Substitutions in a minibinder against a predicted lactoylglutathione lyase

The target is a predicted lactoylglutathione lyase from bacteria.

Target sequence: MTITLNHTIVPARDKRAAAQFFARIFGLNADPKDGHFAPVRINDTLTLLFDDDEAFESHHYAFHVSDAEFDAIFGRIREANLAYGSAPWSLDDGKLNDWNGGRGVYFRDPDGHVLELMTVPQ

Starting minibinder sequence: RISIPEAARMIEEEGTDEEVPPNPQAALAFFAFARALRRGDKRAARRSIKAMRKNGFGKKELREALREYRRMYVDQ

A model of the two together, with the target as the first chain:
Amino acid sequence: MTITLNHTIVPARDKRAAAQFFARIFGLNADPKDGHFAPVRINDTLTLLFDDDEAFESHHYAFHVSDAEFDAIFGRIREANLAYGSAPWSLDDGKLNDWNGGRGVYFRDPDGHVLELMTVPQ
Amino acid sequence: RISIPEAARMIEEEGTDEEVPPNPQAALAFFAFARALRRGDKRAARRSIKAMRKNGFGKKELREALREYRRMYVDQ
Repeated sequence: MTITLNHTIVPARDKRAAAQFFARIFGLNADPKDGHFAPVRINDTLTLLFDDDEAFESHHYAFHVSDAEFDAIFGRIREANLAYGSAPWSLDDGKLNDWNGGRGVYFRDPDGHVLELMTVPQ
Repeated sequence: RISIPEAARMIEEEGTDEEVPPNPQAALAFFAFARALRRGDKRAARRSIKAMRKNGFGKKELREALREYRRMYVDQ
């Protein structure tokens, strides 16, 4: 079975700023082309489509990453002086979690969405 | 929208004073709780408090979670 999520829309106050933030932190590219959405290609099967919205709830996006990807992304989180934490109720405690024997971390994007990295999937 | 004082009362009614380490299912329950409060869904809010409790939250941890909800959705 090979069902994969191909894309999803991420609401933002400024779609291009949100896409640029995400791309910078994750080590990806924000497509500069003019179009309705501001896309960030996550991998060969998934694209996030950032879109301007006046009002939206905070979303939660969790990403399973390799240990090397975790090191690189977490390094950029620290270089950017972003608050981060071990749980969604503790987003600024400056700690990782060890759930399922791996490493996990939570942080926020500029629009208040809660992002999560984990090295061992749930 | 469920108000902060009402959510605090739900925590006192549904919570426990036991301390248990949190786990990933508690994180999912927390997100469900936050959504229920924003949408005014009292039944879902009570279910989510019970789920958080089942996955390691005592009343202390539930009150901490409510403070973080306030920071995320109210004190903007």

All structures and outcomes here come from computation, not from measurement.

In the first variant, p.Arg35Lys/p.Arg71Lys leaves the binder about as sticky toward the target as before, by prediction. The substitutions, in the binder's second and fourth helices, both preserve a positive charge. Neither design can be placed reliably on the target, so there are no contacts to compare. The starting design remains the parent, the best design so far and the basis for the next variant.

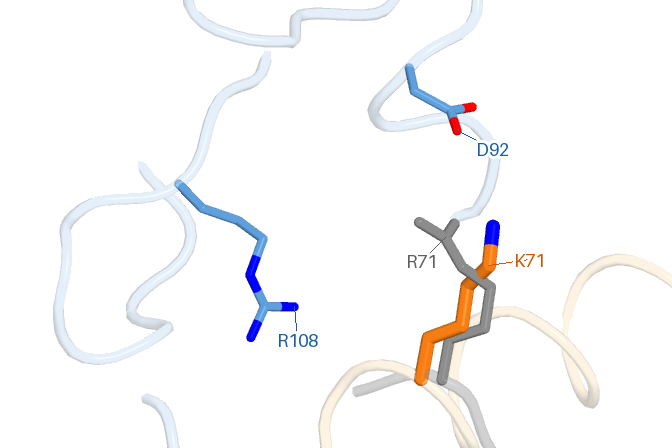
Binder substitution p.Arg71Lys, with the old side chain in gray, the new one in orange, and target residues Asp92 and Arg108 in blue. The close-ups each come from a single predicted structure, whose polar contacts are dashed; the text follows the consensus of the predictions, so the two can differ.

Relative to the parent, p.Phe57Met/p.Glu68Gln makes the predicted interaction much stronger. The binder now takes up a well-defined position: its loop residue Met57 rests against target Trp89, and its Gln68, in the fourth helix, lies against target Trp89 and Leu91. A flexible methionine and an uncharged glutamine may suit this hydrophobic patch better than a rigid ring and a carboxylate, though their contributions cannot be separated here. Both are carried forward.

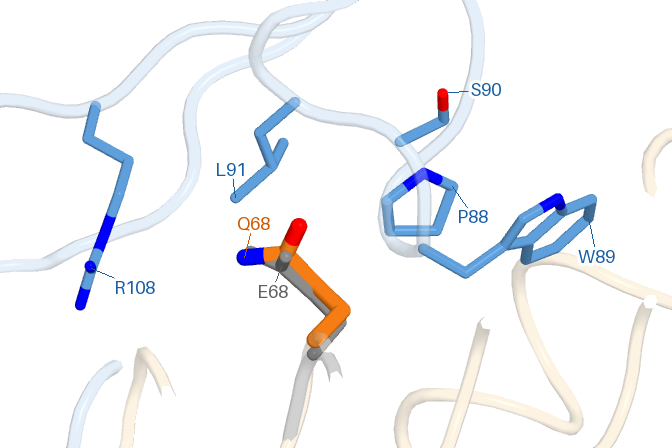
Binder substitution p.Glu68Gln, with target residues including Trp89, Ser90 and Leu91.

Following p.Lys50Arg/p.Glu64Gln, the complex shows improved binding in the model. Binder position 50, in the third helix, has no lasting contact with either side chain. In the fourth helix, Glu64 only grazes target Trp89 and Ser90, whereas Gln64 hydrogen-bonds to Ser90. Binder Gln68 also gains a hydrogen bond to the backbone of target Leu91. The contacts point toward position 64, but the substitutions come together, and both pass into the new parent.

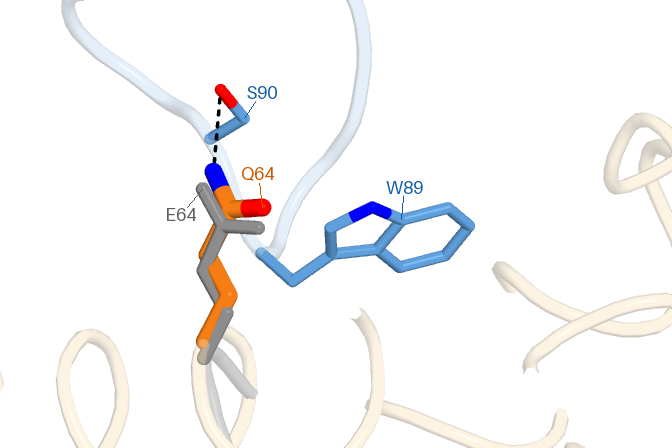
Binder substitution p.Glu64Gln, with target Trp89 and Ser90.

The substitution p.Asn23Tyr is predicted to render the binder far less sticky. Asn23, in a binder loop, brushes target Trp99, while the tyrosine finds no stable contact. Losing so light a touch hardly explains so large a drop. Perhaps the loop needs a backbone shape that asparagine adopts more readily. The parent keeps Asn23.

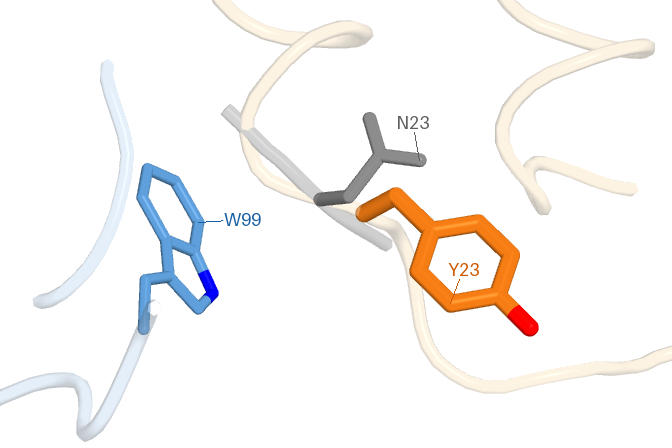
Binder substitution p.Asn23Tyr, with target Trp99.

Compared with the parent, p.Phe30His makes the computed interaction weaker. Phe30, in the binder's second helix, sits against target Pro88 and Trp89, and histidine keeps the same partners. The difference probably lies in the quality of the contact, since a smaller, more polar ring is a poorer match for the nonpolar faces of proline and tryptophan. Phe30 stays.

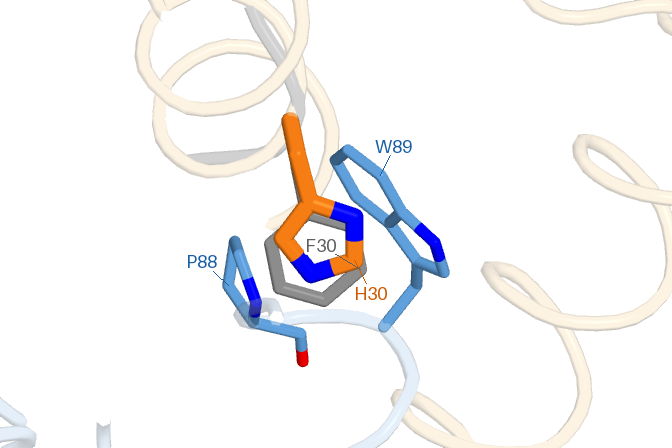
Binder substitution p.Phe30His, with target Pro88 and Trp89.

After p.Met72Arg, predicted binding is severely impaired. Met72, in the binder's fourth helix, nestles against target Leu91 and Arg108. The arginine forms hydrogen bonds to target Ser58 and the backbone of target Gly112, but brings its positive charge close to that of Arg108. Binder Gln68 also loses its bond to the target backbone. Repulsion and the lost bond plausibly outweigh the new contacts, and the parent is retained.

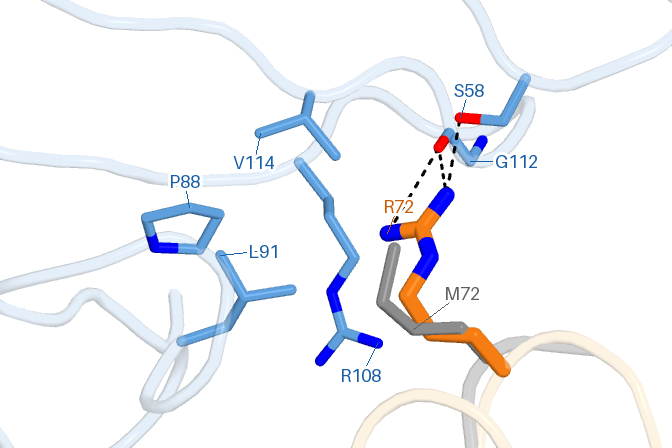
Binder substitution p.Met72Arg, with target residues including Ser58, Leu91, Arg108 and Gly112.

Together, p.Gln64Glu/p.Met72Arg render the binder much less sticky in the model. Binder Glu64 gives up the hydrogen bond to target Ser90 and merely skims Trp89. This time binder Arg72 lies against target Leu91 and Arg108 and bonds to the backbone of Pro88, while binder Gln68 loses both its packing and its hydrogen bond with Leu91. Since p.Met72Arg alone causes a large drop, the share due to Glu64 is unclear. Neither is kept.

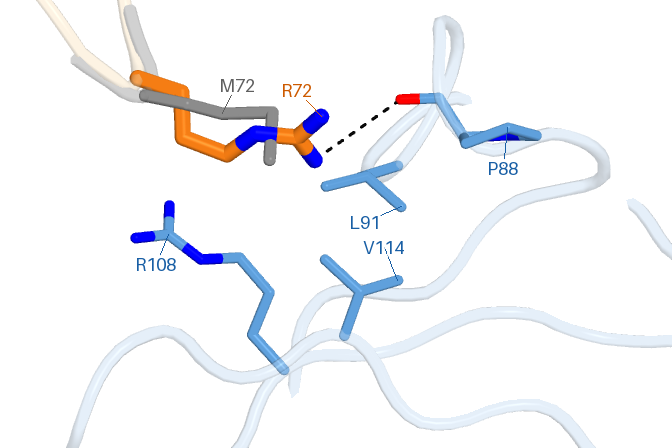
Binder substitution p.Met72Arg, with target Pro88, Leu91, Arg108 and Val114.

Against the same parent, p.Gln68Met/p.Met72Leu weakens the predicted interaction. Binder Met68 still touches target Trp89 and Leu91 but lacks the amide that bonds to the Leu91 backbone. Binder Leu72 keeps target Leu91 and Arg108 as neighbours and adds Val114. Farther away, binder Phe31 parts from target Tyr106, and binder Arg39 loses its salt bridge to target Glu57. This suggests a shift in how the binder sits, which cannot be assigned to either substitution alone. The parent stands.

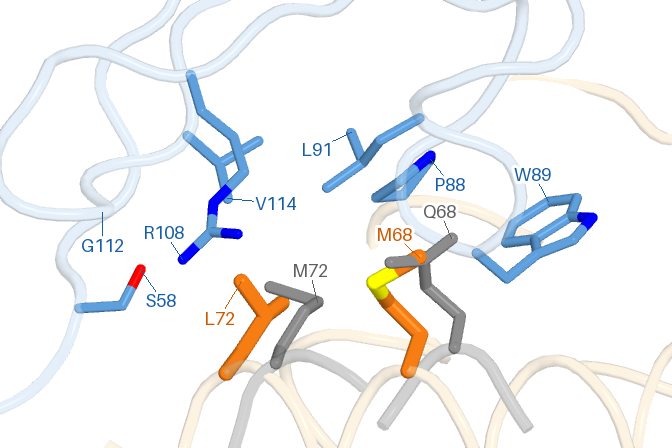
Binder substitutions p.Gln68Met/p.Met72Leu, with target residues including Trp89, Leu91, Arg108 and Val114.

Following p.Asn23Leu/p.Ala65Trp, modelled binding is greatly impaired. In the parent, Asn23 lightly touches target Trp99, and Ala65, in the fourth helix, fits against target Trp89. The variant has no dependable placement at all. A tryptophan may be too bulky for the space a methyl group fills, but replacing Asn23 has already proved costly, so either change could be responsible. Both are dropped.

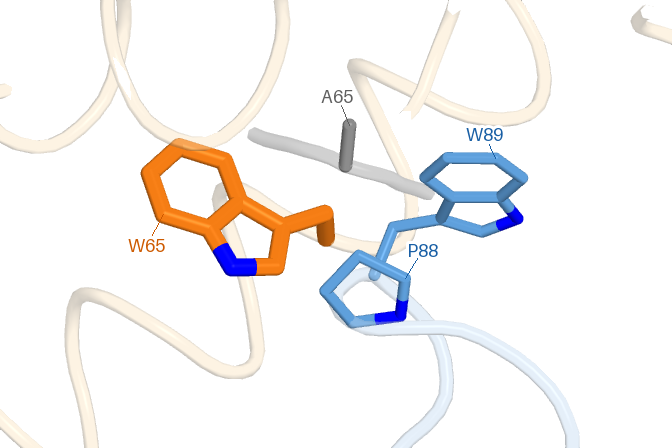
Binder substitution p.Ala65Trp, with target Pro88 and Trp89.

The pair p.Pro24Asn/p.Gln64Trp is expected to make the binder far less sticky. The parent's Pro24, at the start of the second helix, leans on target Trp99 and Gln122, and its Gln64 bonds to target Ser90. With both replaced, the model no longer settles on a binding position. Losing proline's rigid ring could matter, as could exchanging an amide for a bulky indole. The parent is unchanged.

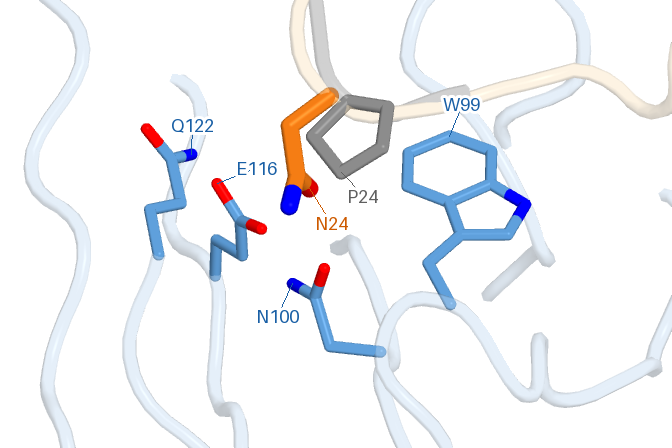
Binder substitution p.Pro24Asn, with target residues including Trp99 and Gln122.

Relative to the parent, p.Ala26Val/p.Phe30Val makes the computed interaction much weaker. In the binder's second helix, Val26 loses the contact alanine has with target Trp89, while Val30 still reaches target Pro88 and Trp89. Binder Arg71 gains a salt bridge to target Asp92, but binder Gln64 loses its bond to target Ser90. Valine branches close to the backbone and is a modest helix former, so it may fit poorly at either site. Neither valine is retained.

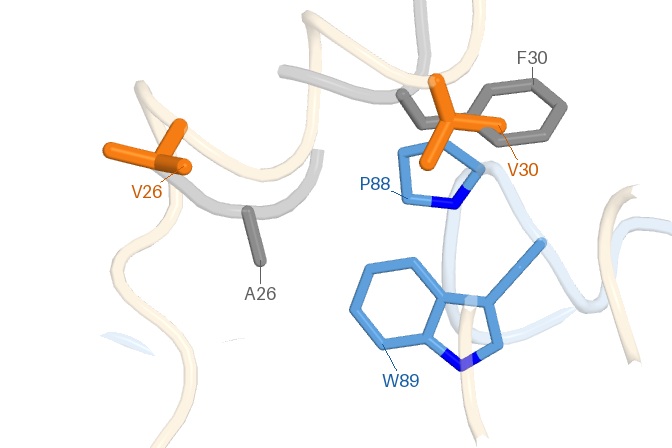
Binder substitutions p.Ala26Val/p.Phe30Val, with target Pro88 and Trp89.

With p.Asn23Val/p.Gln68Trp, the complex shows sharply impaired binding in the prediction. Binder Val23 loses the faint contact with target Trp99. Binder Trp68 spreads across target Trp89, Leu91 and Asp92, bonding to the backbone of Pro88 instead of Leu91. Again binder Arg71 pairs with target Asp92 while binder Gln64 lets go of target Ser90. The large ring may displace the fourth helix, though the loop substitution could also account for the drop. The parent stays.

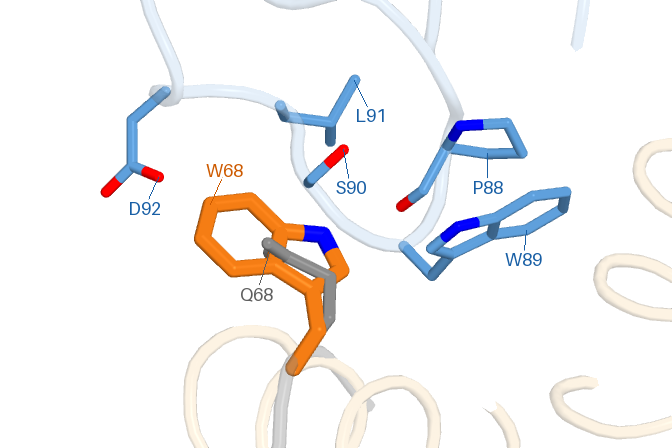
Binder substitution p.Gln68Trp, with target residues Pro88 through Asp92.

On its own, p.Phe31Ser renders the binder less sticky in the model. Phe31 extends from the binder's second helix to target His60, Pro88, Tyr106 and Val114. Serine only just reaches His60, and the salt bridge from binder Arg39 to target Glu57 disappears. A small hydroxyl side chain presumably leaves this largely nonpolar surface uncovered. Phe31 is kept.

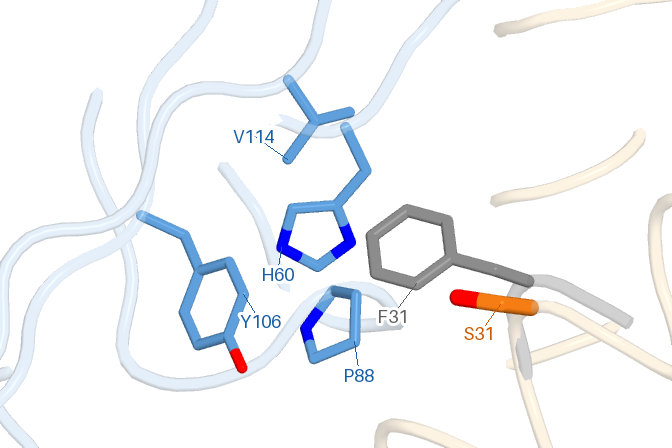
Binder substitution p.Phe31Ser, with target His60, Pro88, Tyr106 and Val114.

Relative to the parent, p.Met57Gln/p.Ala65Leu makes the modelled interaction far weaker. The parent's loop residue Met57 and fourth-helix residue Ala65 both rest against target Trp89, whereas the variant cannot be positioned on the target with any certainty. Glutamine may be too polar to stand in for methionine, or leucine too large for alanine's place, and the two effects cannot be told apart. Neither substitution is carried forward.

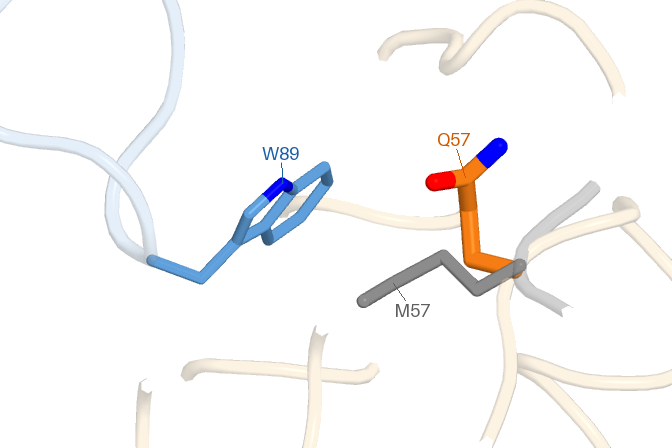
Binder substitution p.Met57Gln, with target Trp89.

Compared with the parent, p.Val20Gly makes the predicted interaction much stronger. Neither valine nor glycine at this binder loop position touches the target consistently, so direct contacts do not explain the gain. Glycine allows backbone angles that valine resists, and might help the nearby binder residues Pro22 and Pro24 settle against the target. This variant becomes the parent.

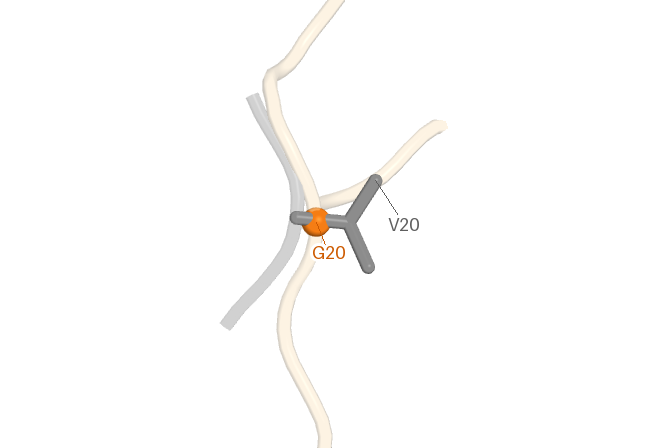
Binder substitution p.Val20Gly, with no target residue close enough to be drawn.

Following p.Gln68Glu, computed binding is impaired. Binder Glu68 stays against target Trp89 but loses both the packing with target Leu91 and the hydrogen bond to its backbone. Glutamate is nearly the same shape as glutamine, so the likely causes are the cost of burying a charge and the absence of an amide hydrogen-bond donor. The parent keeps Gln68.

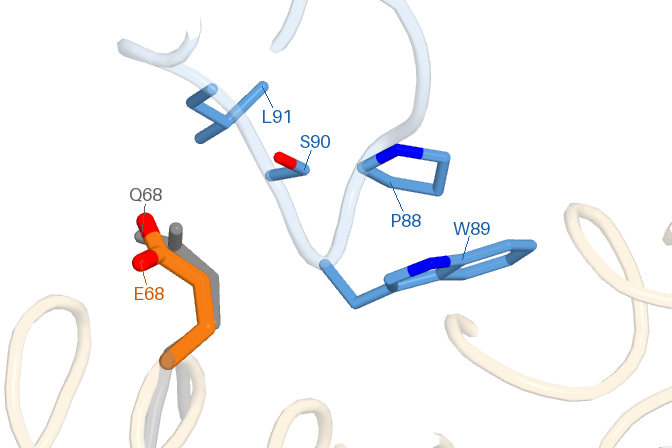
Binder substitution p.Gln68Glu, with target Pro88, Trp89, Ser90 and Leu91.

The combination p.Gln68Lys/p.Tyr73Arg is predicted to leave the binder far less sticky. Binder Lys68 still meets target Trp89 and forms a salt bridge with target Asp92, but loses its hold on Leu91. Farther along the fourth helix, Arg73 lacks the contact that tyrosine makes with target Ser58. Binder Ala27 picks up target Trp89, yet binder Gln64 and Met72 separate from target Ser90 and Arg108, respectively. The new charge pair apparently cannot offset these losses, and neither substitution is adopted.

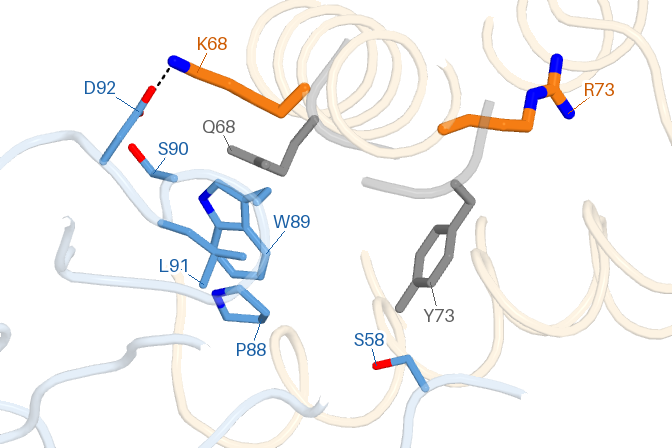
Binder substitutions p.Gln68Lys/p.Tyr73Arg, with target residues including Ser58, Trp89, Leu91 and Asp92.

The best design overall carries p.Val20Gly/p.Lys50Arg/p.Phe57Met/p.Glu64Gln/p.Glu68Gln. It ranks far above the starting design in predicted binding, and its interface is modelled with confidence.

Final sequence: RISIPEAARMIEEEGTDEEGPPNPQAALAFFAFARALRRGDKRAARRSIRAMRKNGMGKKELRQALRQYRRMYVDQ

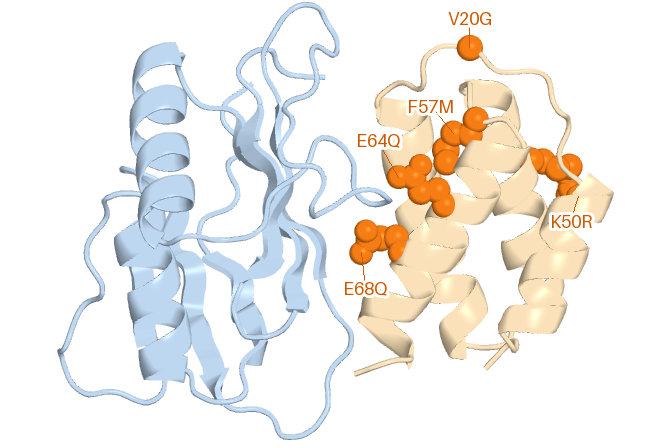
The whole final complex, with the target in pale blue, the binder in pale orange, and side chains that differ from the start as orange spheres.

The predictions favor a binder that surrounds the target loop from Pro88 to Leu91 with uncharged side chains. Target Trp89 is the centre, met by binder Pro22, Ala26, Phe30, Met57, Ala65 and Gln68. Position 30 prefers a nonpolar aromatic ring, while 26 and 65 seem best kept small, although that evidence comes from paired substitutions. Glutamines at binder positions 64 and 68 supply hydrogen bonds to target Ser90 and the Leu91 backbone, with the clearer case at 68.

Around that centre, the models favor a large hydrophobic ring at binder position 31 and a neutral methionine at 72, beside target Arg108. Binder Arg39 and Tyr73 meet target Glu57 and Ser58, while binder Pro22, Pro24 and Ala27 engage target Trp99. The binder loop fares best with glycine at 20 and asparagine at 23, despite little direct contact. The predictions argue against a positive charge at 72, a negative one at 68, polar replacements for Phe30 or Phe31 and, more tentatively, bulky residues at 64, 65 or 68. They also disfavor designs that gain a salt bridge to target Asp92 while giving up the glutamine hydrogen bonds.